Nanobody variants against a RelE/ParE family toxin

Target, a toxin-antitoxin system toxin of the RelE/ParE family from Rhizobiaceae: MKYTVRLSVAAQRDIDALVDYLVVHAGEPVAQAYIDRLQTFLKGFQSFPKRGTVRSEIRDGLRIVGFERSLSIAFTVKGETVYILRVMSGGQELRLYDE

Starting binder, a 125-residue nanobody: EVQLVESGGGVVQPGRSLRLSCAASGFSFSYSWMHWVRQAPGKGLEWIGNINDGGTTNYNPSLKSLVTISRDDSTNTLYLQMNSLRAEDTAIYYCARSYWLLQRDPGDIERAISWGKGTLVTVSS

In silico complex, binder last:
């Protein structure tokens, strides 16, 4: 079974900001390599959606998974769709109320 | 290293058809959105269309009836079929890739991160 992976507007903004940061601070080749790996990781939800730690005490159905010890990815699985809610770097507070 | 190599260009008579290929390597082709873009002499870039990671195509409305984009993920190859070629189709044809997770507008090629060197198509008698 193959799940659809969707990015929330907030997750899209998180990723855009991450790319901008990496280009400025690490250069375009490093940023591109990182984004290639992140894209591959997110596509993995198509086959293995129910990963990470369940955090239903924060929000019903919420799951959090780490990526390369640098990002926390907040997501939920509803039906045959994985909704990526936020993509947060280390030290960022989880803010789901505005989504 | 990321490579995109276009081929299939050349001189072709008006009314004929031509199929261009773009051989890709050095990245996850099957996860990428792939684009065809052309530049006529003295003109800006014109987006022709794209094909997403699931095989869904989007076309520039002005070219939709004339072109077909396809991909073969088993050979990492992108294709552009052009029919009923006209002199105004003379251009350098480029393939480009963008990240699935960064692509918002199908026609937004400013987010393209890799470009080929292009292949020249000349439509002439």
């Amino acid at each position: 079974m193959k799940y659809t992976v969707r990015l929330s507007v907030a997750a899209q903004r998180d990723i855009d900001a991450l790319v901008d940061y990496l280009v400025v601070h690490a250069g375009e080749p490093v940023a591109q390599a990182y984004i290639d790996r992140l894209q591959t990781f997110l596509k993995g939800f198509q086959s293995f959606p129910k990963r990470g730690t369940v955090r239903s005490e924060i929000r019903d159905g919420l799951r959090i998974v780490g990526f390369e010890r640098s990002l926390s990815i907040a997501f939920t699985v509803k039906g045959e769709t994985v909704y990526i809610l936020r993509v947060m770097s280390g030290g960022q507070e989880l803010r789901l109320y505005d989504e | 290293e990321v490579q995109l190599v276009e081929s299939g260009g050349g001189v072709v008579q008006p009314g004929r058809s031509l199929r261009l290929s773009c051989a890709a390597s050095g990245f996850s082709f099957s996860y990428s959105w792939m684009h065809w873009v052309r530049q006529a002499p003295g003109k800006g870039l014109e987006w022709i269309g794209n094909i997403n990671d699931g095989g869904t195509t989007n076309y520039n409305p002005s070219l939709k009836s004339l072109v077909t984009i396809s991909r073969d993920d088993s050979t990492n190859t992108l294709y552009l079929q052009m029919n009923s070629l006209r002199a105004e189709d003379t251009a350098i044809y480029y393939c480009a890739r963008s990240y699935w997770l960064l692509q918002r507008d199908p026609g937004d090629i400013e987010r393209a991160i890799s470009w080929g060197k292009g292949t020249l198509v000349t439509v002439s008698s």

The target site is mostly helical, with V5 and L7 contributed by a strand. It combines these and other nonpolar residues (I15, V19, I35, L38, L42) with polar ones (Q12, Q32, Q39, T40, Q46) and the charged D16, D36 and K43. All structures and binding effects here are computed estimates that await experimental testing.

Numbering runs sequentially along each chain and follows no antibody scheme. Every mutation is in the binder, and each trial is compared with the parent sequence, meaning the best design so far.

Trial 1. Q: Following L101Y, how does binding compare with that of the parent sequence? A: It is predicted to be worse. Binder L101, in CDR3, nestles against target I15, I35, L38 and Q39, and its backbone hydrogen-bonds to Q39. The variant cannot be placed reliably, but tyrosine may be too bulky for this largely nonpolar spot.

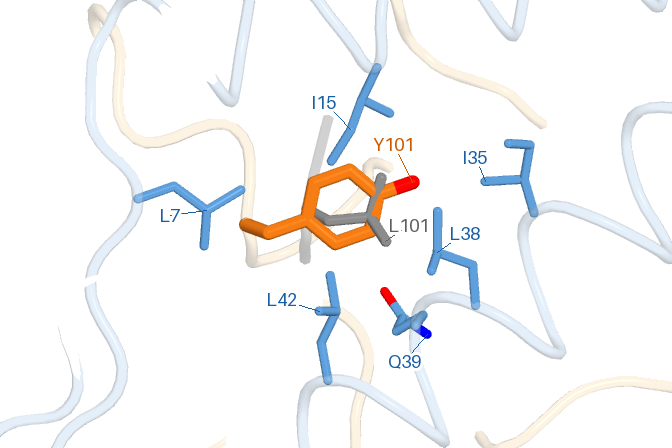
L101Y is shown with the old side chain gray, the new one orange, and target L7, I15, I35, L38, Q39 and L42 blue. Only one of the repeated predictions is pictured each time, with dashes for its possible hydrogen bonds; only those that persist from model to model count as bonds in the text.

Trial 2. Q: How does Y99E/L102V rate as a modification to binding? A: Harmful, by prediction. In CDR3, Y99 lies against target I35, D36 and Q39 and hydrogen-bonds to D36 and the Q32 backbone, while binder L102 touches target V19. The new contacts are uncertain. Glutamate may repel D36 and valine may fall short of V19, but their effects cannot be separated.

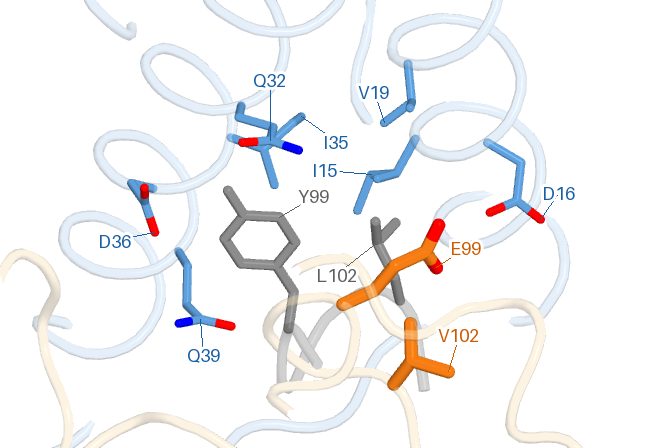
Y99E/L102V is overlaid on the parent pose near target V19, Q32, I35, D36 and Q39.

Trial 3. Q: Is W100K likely to hurt the interaction? A: Yes, it is predicted to hurt. W100 in CDR3 covers target V5, Q39, L42 and K43, with a backbone hydrogen bond to Q39. Lysine's placement is unresolved, but it plausibly sacrifices broad ring packing and brings a like charge near K43.

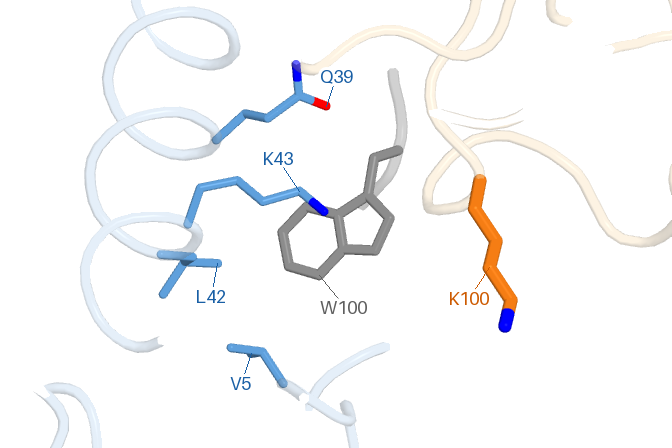
W100K is overlaid on the parent pose beside target V5, Q39, L42 and K43.

Trial 4. Q: Does E110R make this a weaker binder? A: No, it is predicted to be stronger. Neither side chain at this CDR3 position contacts the target steadily, but neighboring binder R111 gains a salt bridge to target D20. Reversing the charge may suit the acidic patch around target D16 and D20. E110R is carried forward.

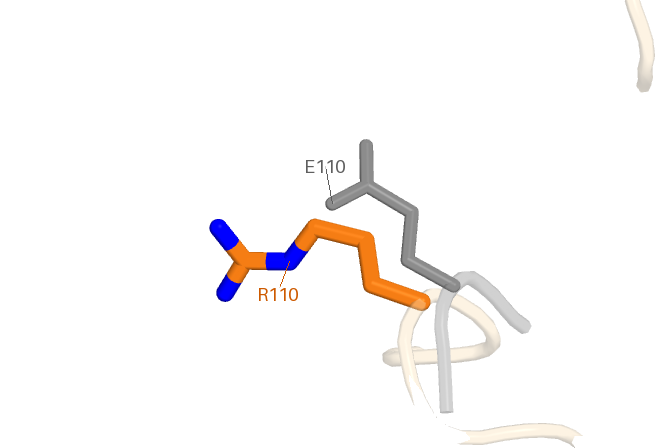
E110R is shown with no target residue close enough to draw.

Trial 5. Q: Would the binder bind better or worse after W100N/L102F? A: Far worse, according to the prediction. In the parent, W100 spans target V5, Q39, L42 and K43, and L102 meets target V19. No dependable pose emerges for the variant. Small, polar asparagine probably cannot replace the indole surface, though the larger phenylalanine may also contribute.

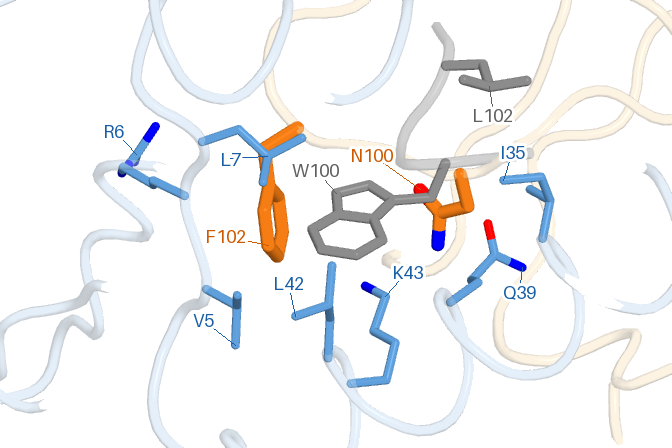
W100N/L102F is overlaid on the parent pose near target V5, L7, I35, Q39, L42 and K43.

Trial 6. Q: Following R104Q, how does the binder compare with the parent sequence? A: Its predicted binding is far worse. R104 in CDR3 forms a salt bridge with target D16, rests against target Q12 and hydrogen-bonds to that residue's backbone. Glutamine's contacts are unclear, but a neutral amide cannot keep the salt bridge, which probably accounts for part of the loss.

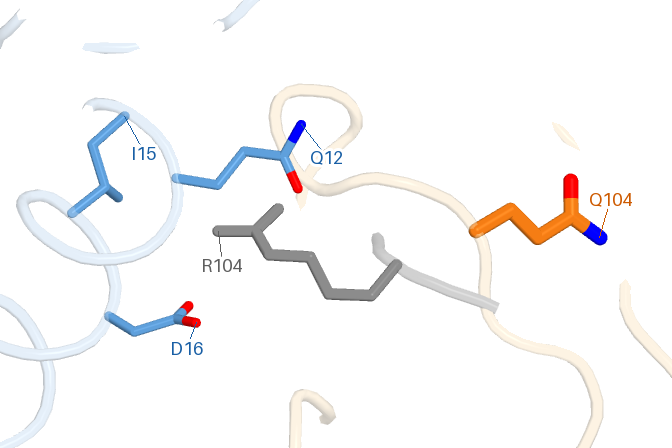
R104Q is shown beside target Q12, I15 and D16.

Trial 7. Q: How does R104K rate for binding? A: Harmful, as computed. Lysine retains the charge that pairs with target D16, yet the variant has no trustworthy pose. Charge alone therefore seems insufficient: arginine's longer reach and branched tip may let it engage target D16 and Q12 together.

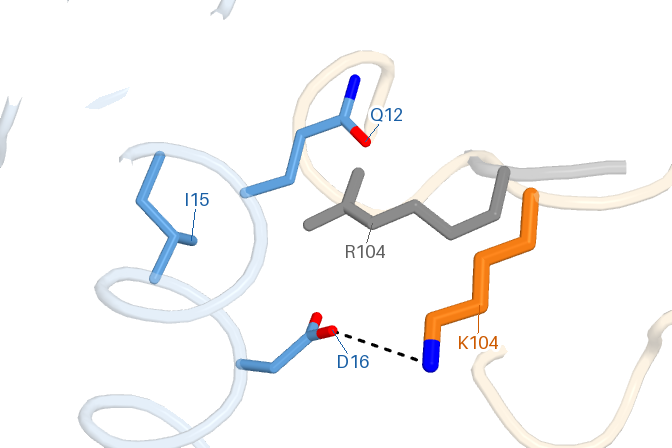
R104K is shown beside target Q12, I15 and D16.

Trial 8. Q: Is Y31V/L102R likely to hurt the interaction? A: Yes, severely, in the prediction. Y31 in CDR1 leans on target K43, and binder L102 on target V19. With the new geometry undetermined, losing the aromatic ring, placing a charge at a nonpolar contact, or both could be responsible.

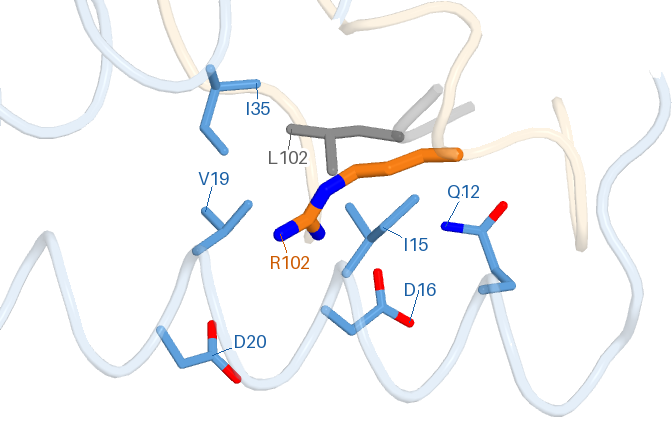
L102R is shown near target Q12, I15, D16, V19, D20 and I35.

Trial 9. Q: Does Y31F/L101D make this a weaker binder? A: Yes, it is predicted to be much weaker. Y31F removes only a hydroxyl from the ring against target K43, whereas L101D puts a charge where leucine meets target I35, L38 and Q39. Burying a carboxylate seems the likelier cost, although the pose is uncertain and neither mutation is tested alone.

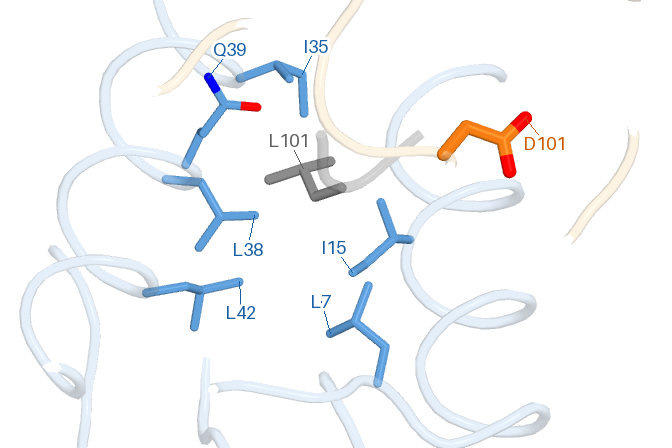
L101D is overlaid on the parent pose among target L7, I15, I35, L38, Q39 and L42.

Trial 10. Q: Would binding be better or worse after R104T/R110E? A: Worse, as modelled. Threonine lacks the length and charge that binder R104 uses at target Q12 and D16, and R110E undoes the favorable mutation of trial 4. Both may matter, but no reliable structure shows how.

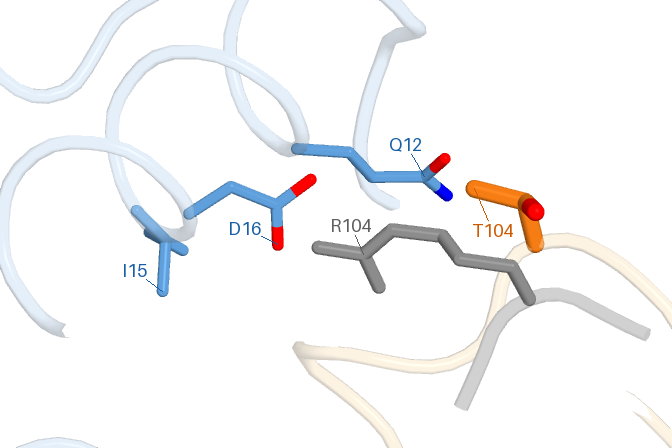
R104T is shown beside target Q12, I15 and D16.

Trial 11. Q: Following Y99N/L101F, how does the binder compare with the parent sequence? A: It is expected to bind worse. Binder Y99 and L101 both press against target I35 and Q39. Shrinking one and enlarging the other may spoil their shared fit, though the variant's contacts cannot be assigned.

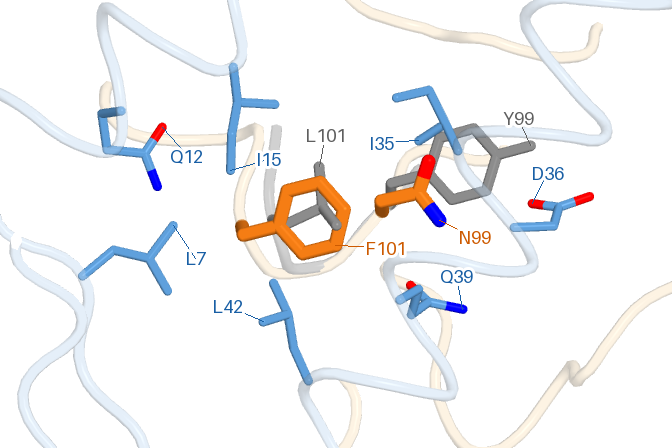
Y99N/L101F is shown near target L7, I15, I35, D36, Q39 and L42.

Trial 12. Q: How does L101N rate for binding? A: Very harmful, by prediction. Asparagine is close to leucine in size but polar, and the variant finds no convincing pose. This single mutation suggests that the surface formed by target I35 and L38 needs a hydrophobic partner, since an amide would shed water there with little in return.

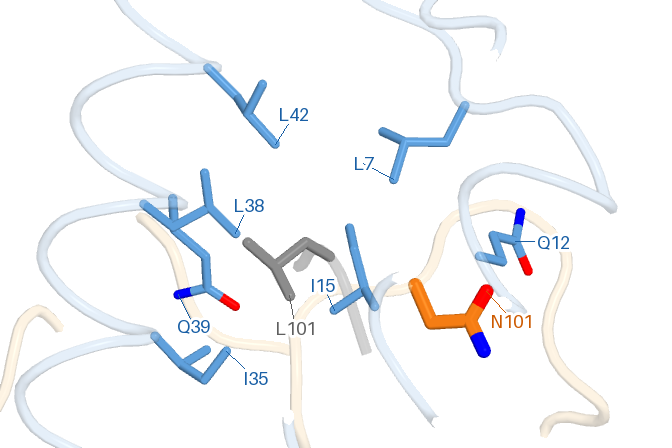
L101N is shown among target L7, I15, I35, L38, Q39 and L42.

Trial 13. Q: Is Y31F/D53E likely to hurt the interaction? A: Yes, the prediction is that it does. Target K43 both touches binder Y31 and forms a salt bridge with D53 in CDR2. The ring and charge survive these mutations, so the missing hydroxyl or the longer acid may be at fault. The new arrangement is too uncertain to say which.

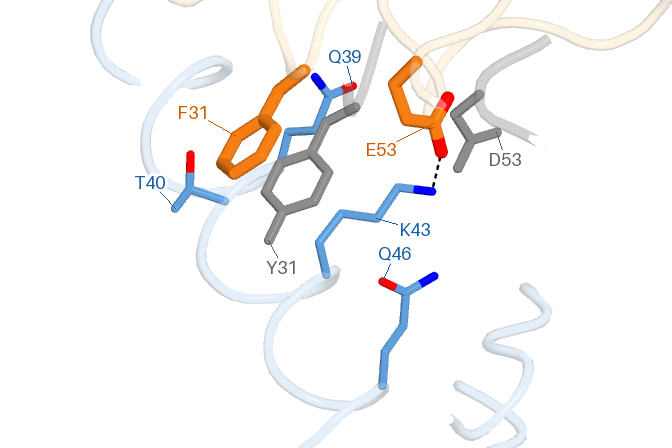
Y31F/D53E is shown beside target Q39, T40, K43 and Q46.

Trial 14. Q: Does S98T/I113S make this a weaker binder? A: No, it is predicted to be much stronger. In CDR3, I113 only grazes target Q32, whereas S113 makes a backbone hydrogen bond to it. Binder position 98 has no lasting target contact before or after. The smaller serine may allow a closer approach and threonine may steady the loop, but neither can take sole credit. Both are carried forward.

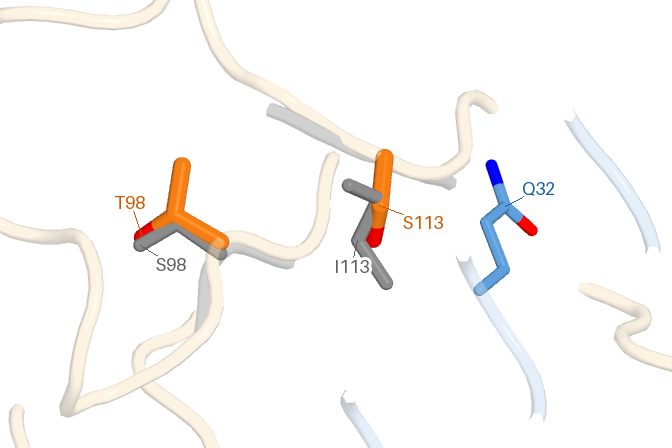
S98T/I113S is shown with target Q32.

Trial 15. Q: Would binding be better or worse after R104S/D108N? A: Worse, as computed. S104 keeps none of arginine's contacts with target Q12 and D16, while CDR3 position 108 has no steady contact in either form. Binder L101 gains packing against target I15. The lost arginine contacts are the likely cause, consistent with trials 6 and 7, though D108N is not tested alone.

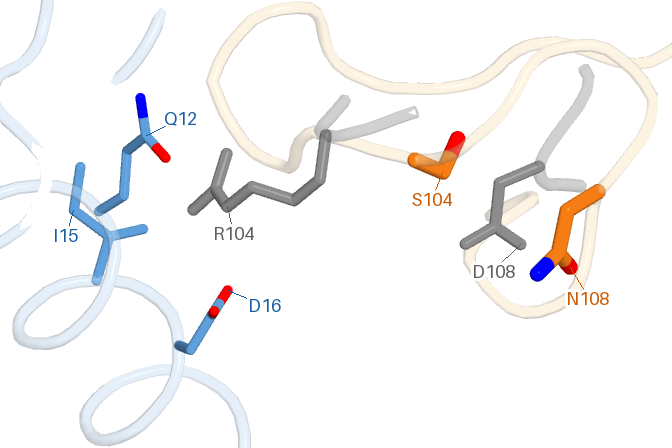
R104S/D108N is shown with target Q12, I15 and D16.

Trial 16. Q: Following Y99T, how does the binder compare with the parent sequence? A: Its predicted binding is worse. Threonine merely brushes target Q32, I35, D36 and Q39, where tyrosine provides packing and hydrogen bonds. Binder L101 picks up contacts with target L7, I15 and L42, but these apparently do not make up for the missing ring.

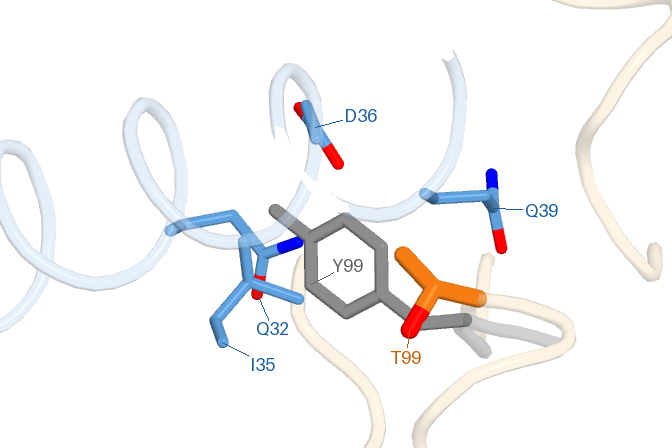
Y99T is shown beside target Q32, I35, D36 and Q39.

Trial 17. Q: How does Y31D/L101F rate for binding? A: Very harmful, as modelled. Binder position 31 trades target T40 and K43 for Q39. F101 keeps target I35 and Q39 and adds L7, I15 and L42, but loses L38 and the backbone hydrogen bond to Q39. Binder L102 gains target I15, yet the hydrogen bonds from the W100 backbone to target Q39 and from R104 to the target Q12 backbone disappear. The larger ring may displace CDR3 despite touching more residues, although Y31D could share the blame.

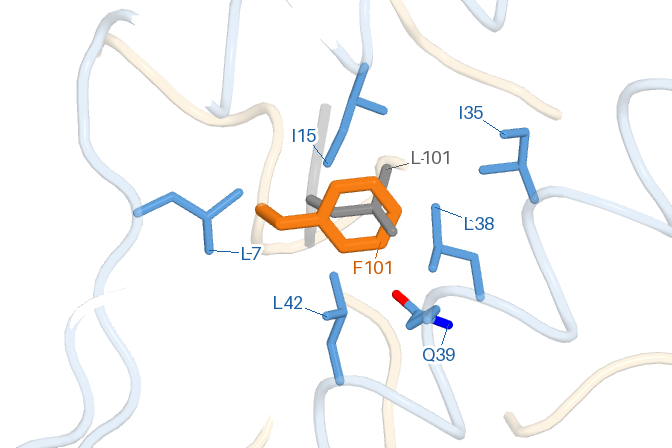
L101F is shown among target L7, I15, I35, L38, Q39 and L42.

Trial 18. Q: Is S32F/N58Y likely to hurt the interaction? A: No, it is predicted to help greatly. In CDR1, S32 skims target Q39, and F32 only skims target D36 and Q39. CDR2 position 58 makes no stable contact either way. Binder Y99 swaps its hydrogen bond to target Q32 for packing, and L101 gains target I15. Meanwhile, binder R97 loses its salt bridge to target D36, and L102 leaves target V19. These contacts do not explain so large a gain. Both mutations are carried forward.

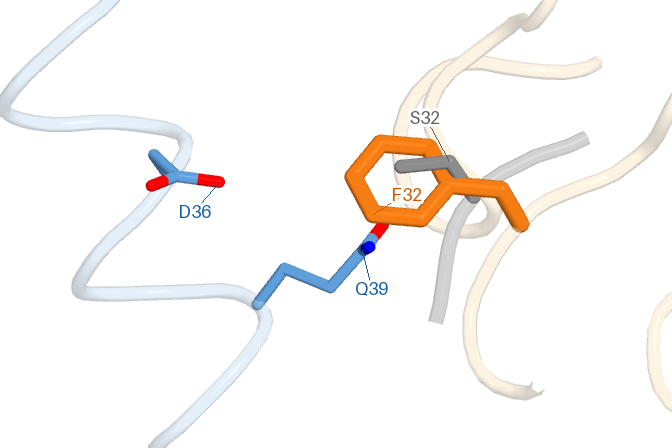
S32F is shown beside target D36 and Q39.

Trial 19. Q: Does Y31I/Y99I make this a weaker binder? A: Yes, far weaker by prediction. Binder Y31 covers target T40 and K43, and Y99 covers target Q32, I35, D36 and Q39. The variant's binding mode is unresolved, but short, branched isoleucine probably cannot reproduce a flat ring's packing at one or both positions.

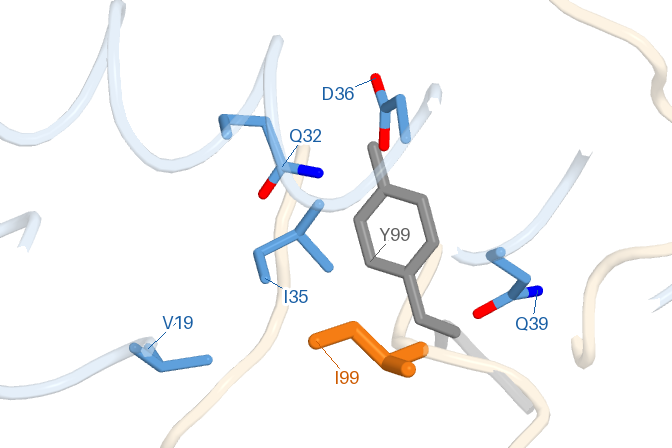
Y99I is shown near target V19, Q32, I35, D36 and Q39.

The best design overall carries S32F/N58Y/S98T/E110R/I113S. It has a confidently modelled interface and is predicted to bind far better than the start.

Final sequence: EVQLVESGGGVVQPGRSLRLSCAASGFSFSYFWMHWVRQAPGKGLEWIGNINDGGTTYYNPSLKSLVTISRDDSTNTLYLQMNSLRAEDTAIYYCARTYWLLQRDPGDIRRASSWGKGTLVTVSS

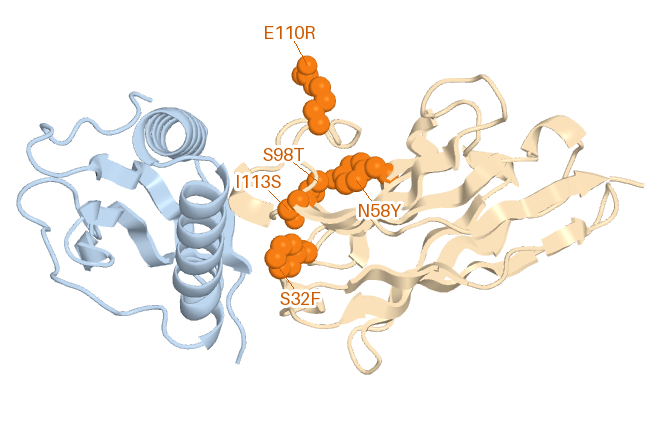
The final complex shows the target in pale blue and the binder in pale orange, with side chains that differ from the start as orange spheres.

Against this target, the predictions favor an interface centered on binder Y99, W100 and L101. Tyrosine at 99 lies along the target helix from Q32 to Q39, and tryptophan at 100 reaches from target V5 and L7 to L42 and K43. Position 101 suits a medium-sized aliphatic side chain against target I15, I35 and L38, with the binder backbone at 100 and 101 hydrogen-bonded to target Q39.

Around this core, they favor complementary charges: binder R104 and R111 with target D16, and binder D53 with target K43. Binder Y31 adds ring packing against target T40 and K43, and L102 a nonpolar contact with target I35, although positions 31, 53 and 102 are only mutated alongside others. The predicted gains come from positions with little initial target contact, through E110R and the pairs S98T/I113S and S32F/N58Y.

The predictions argue against polar, charged or aromatic replacements at binder position 101, removing the rings at 99 and 100, and exchanging R104, even for lysine.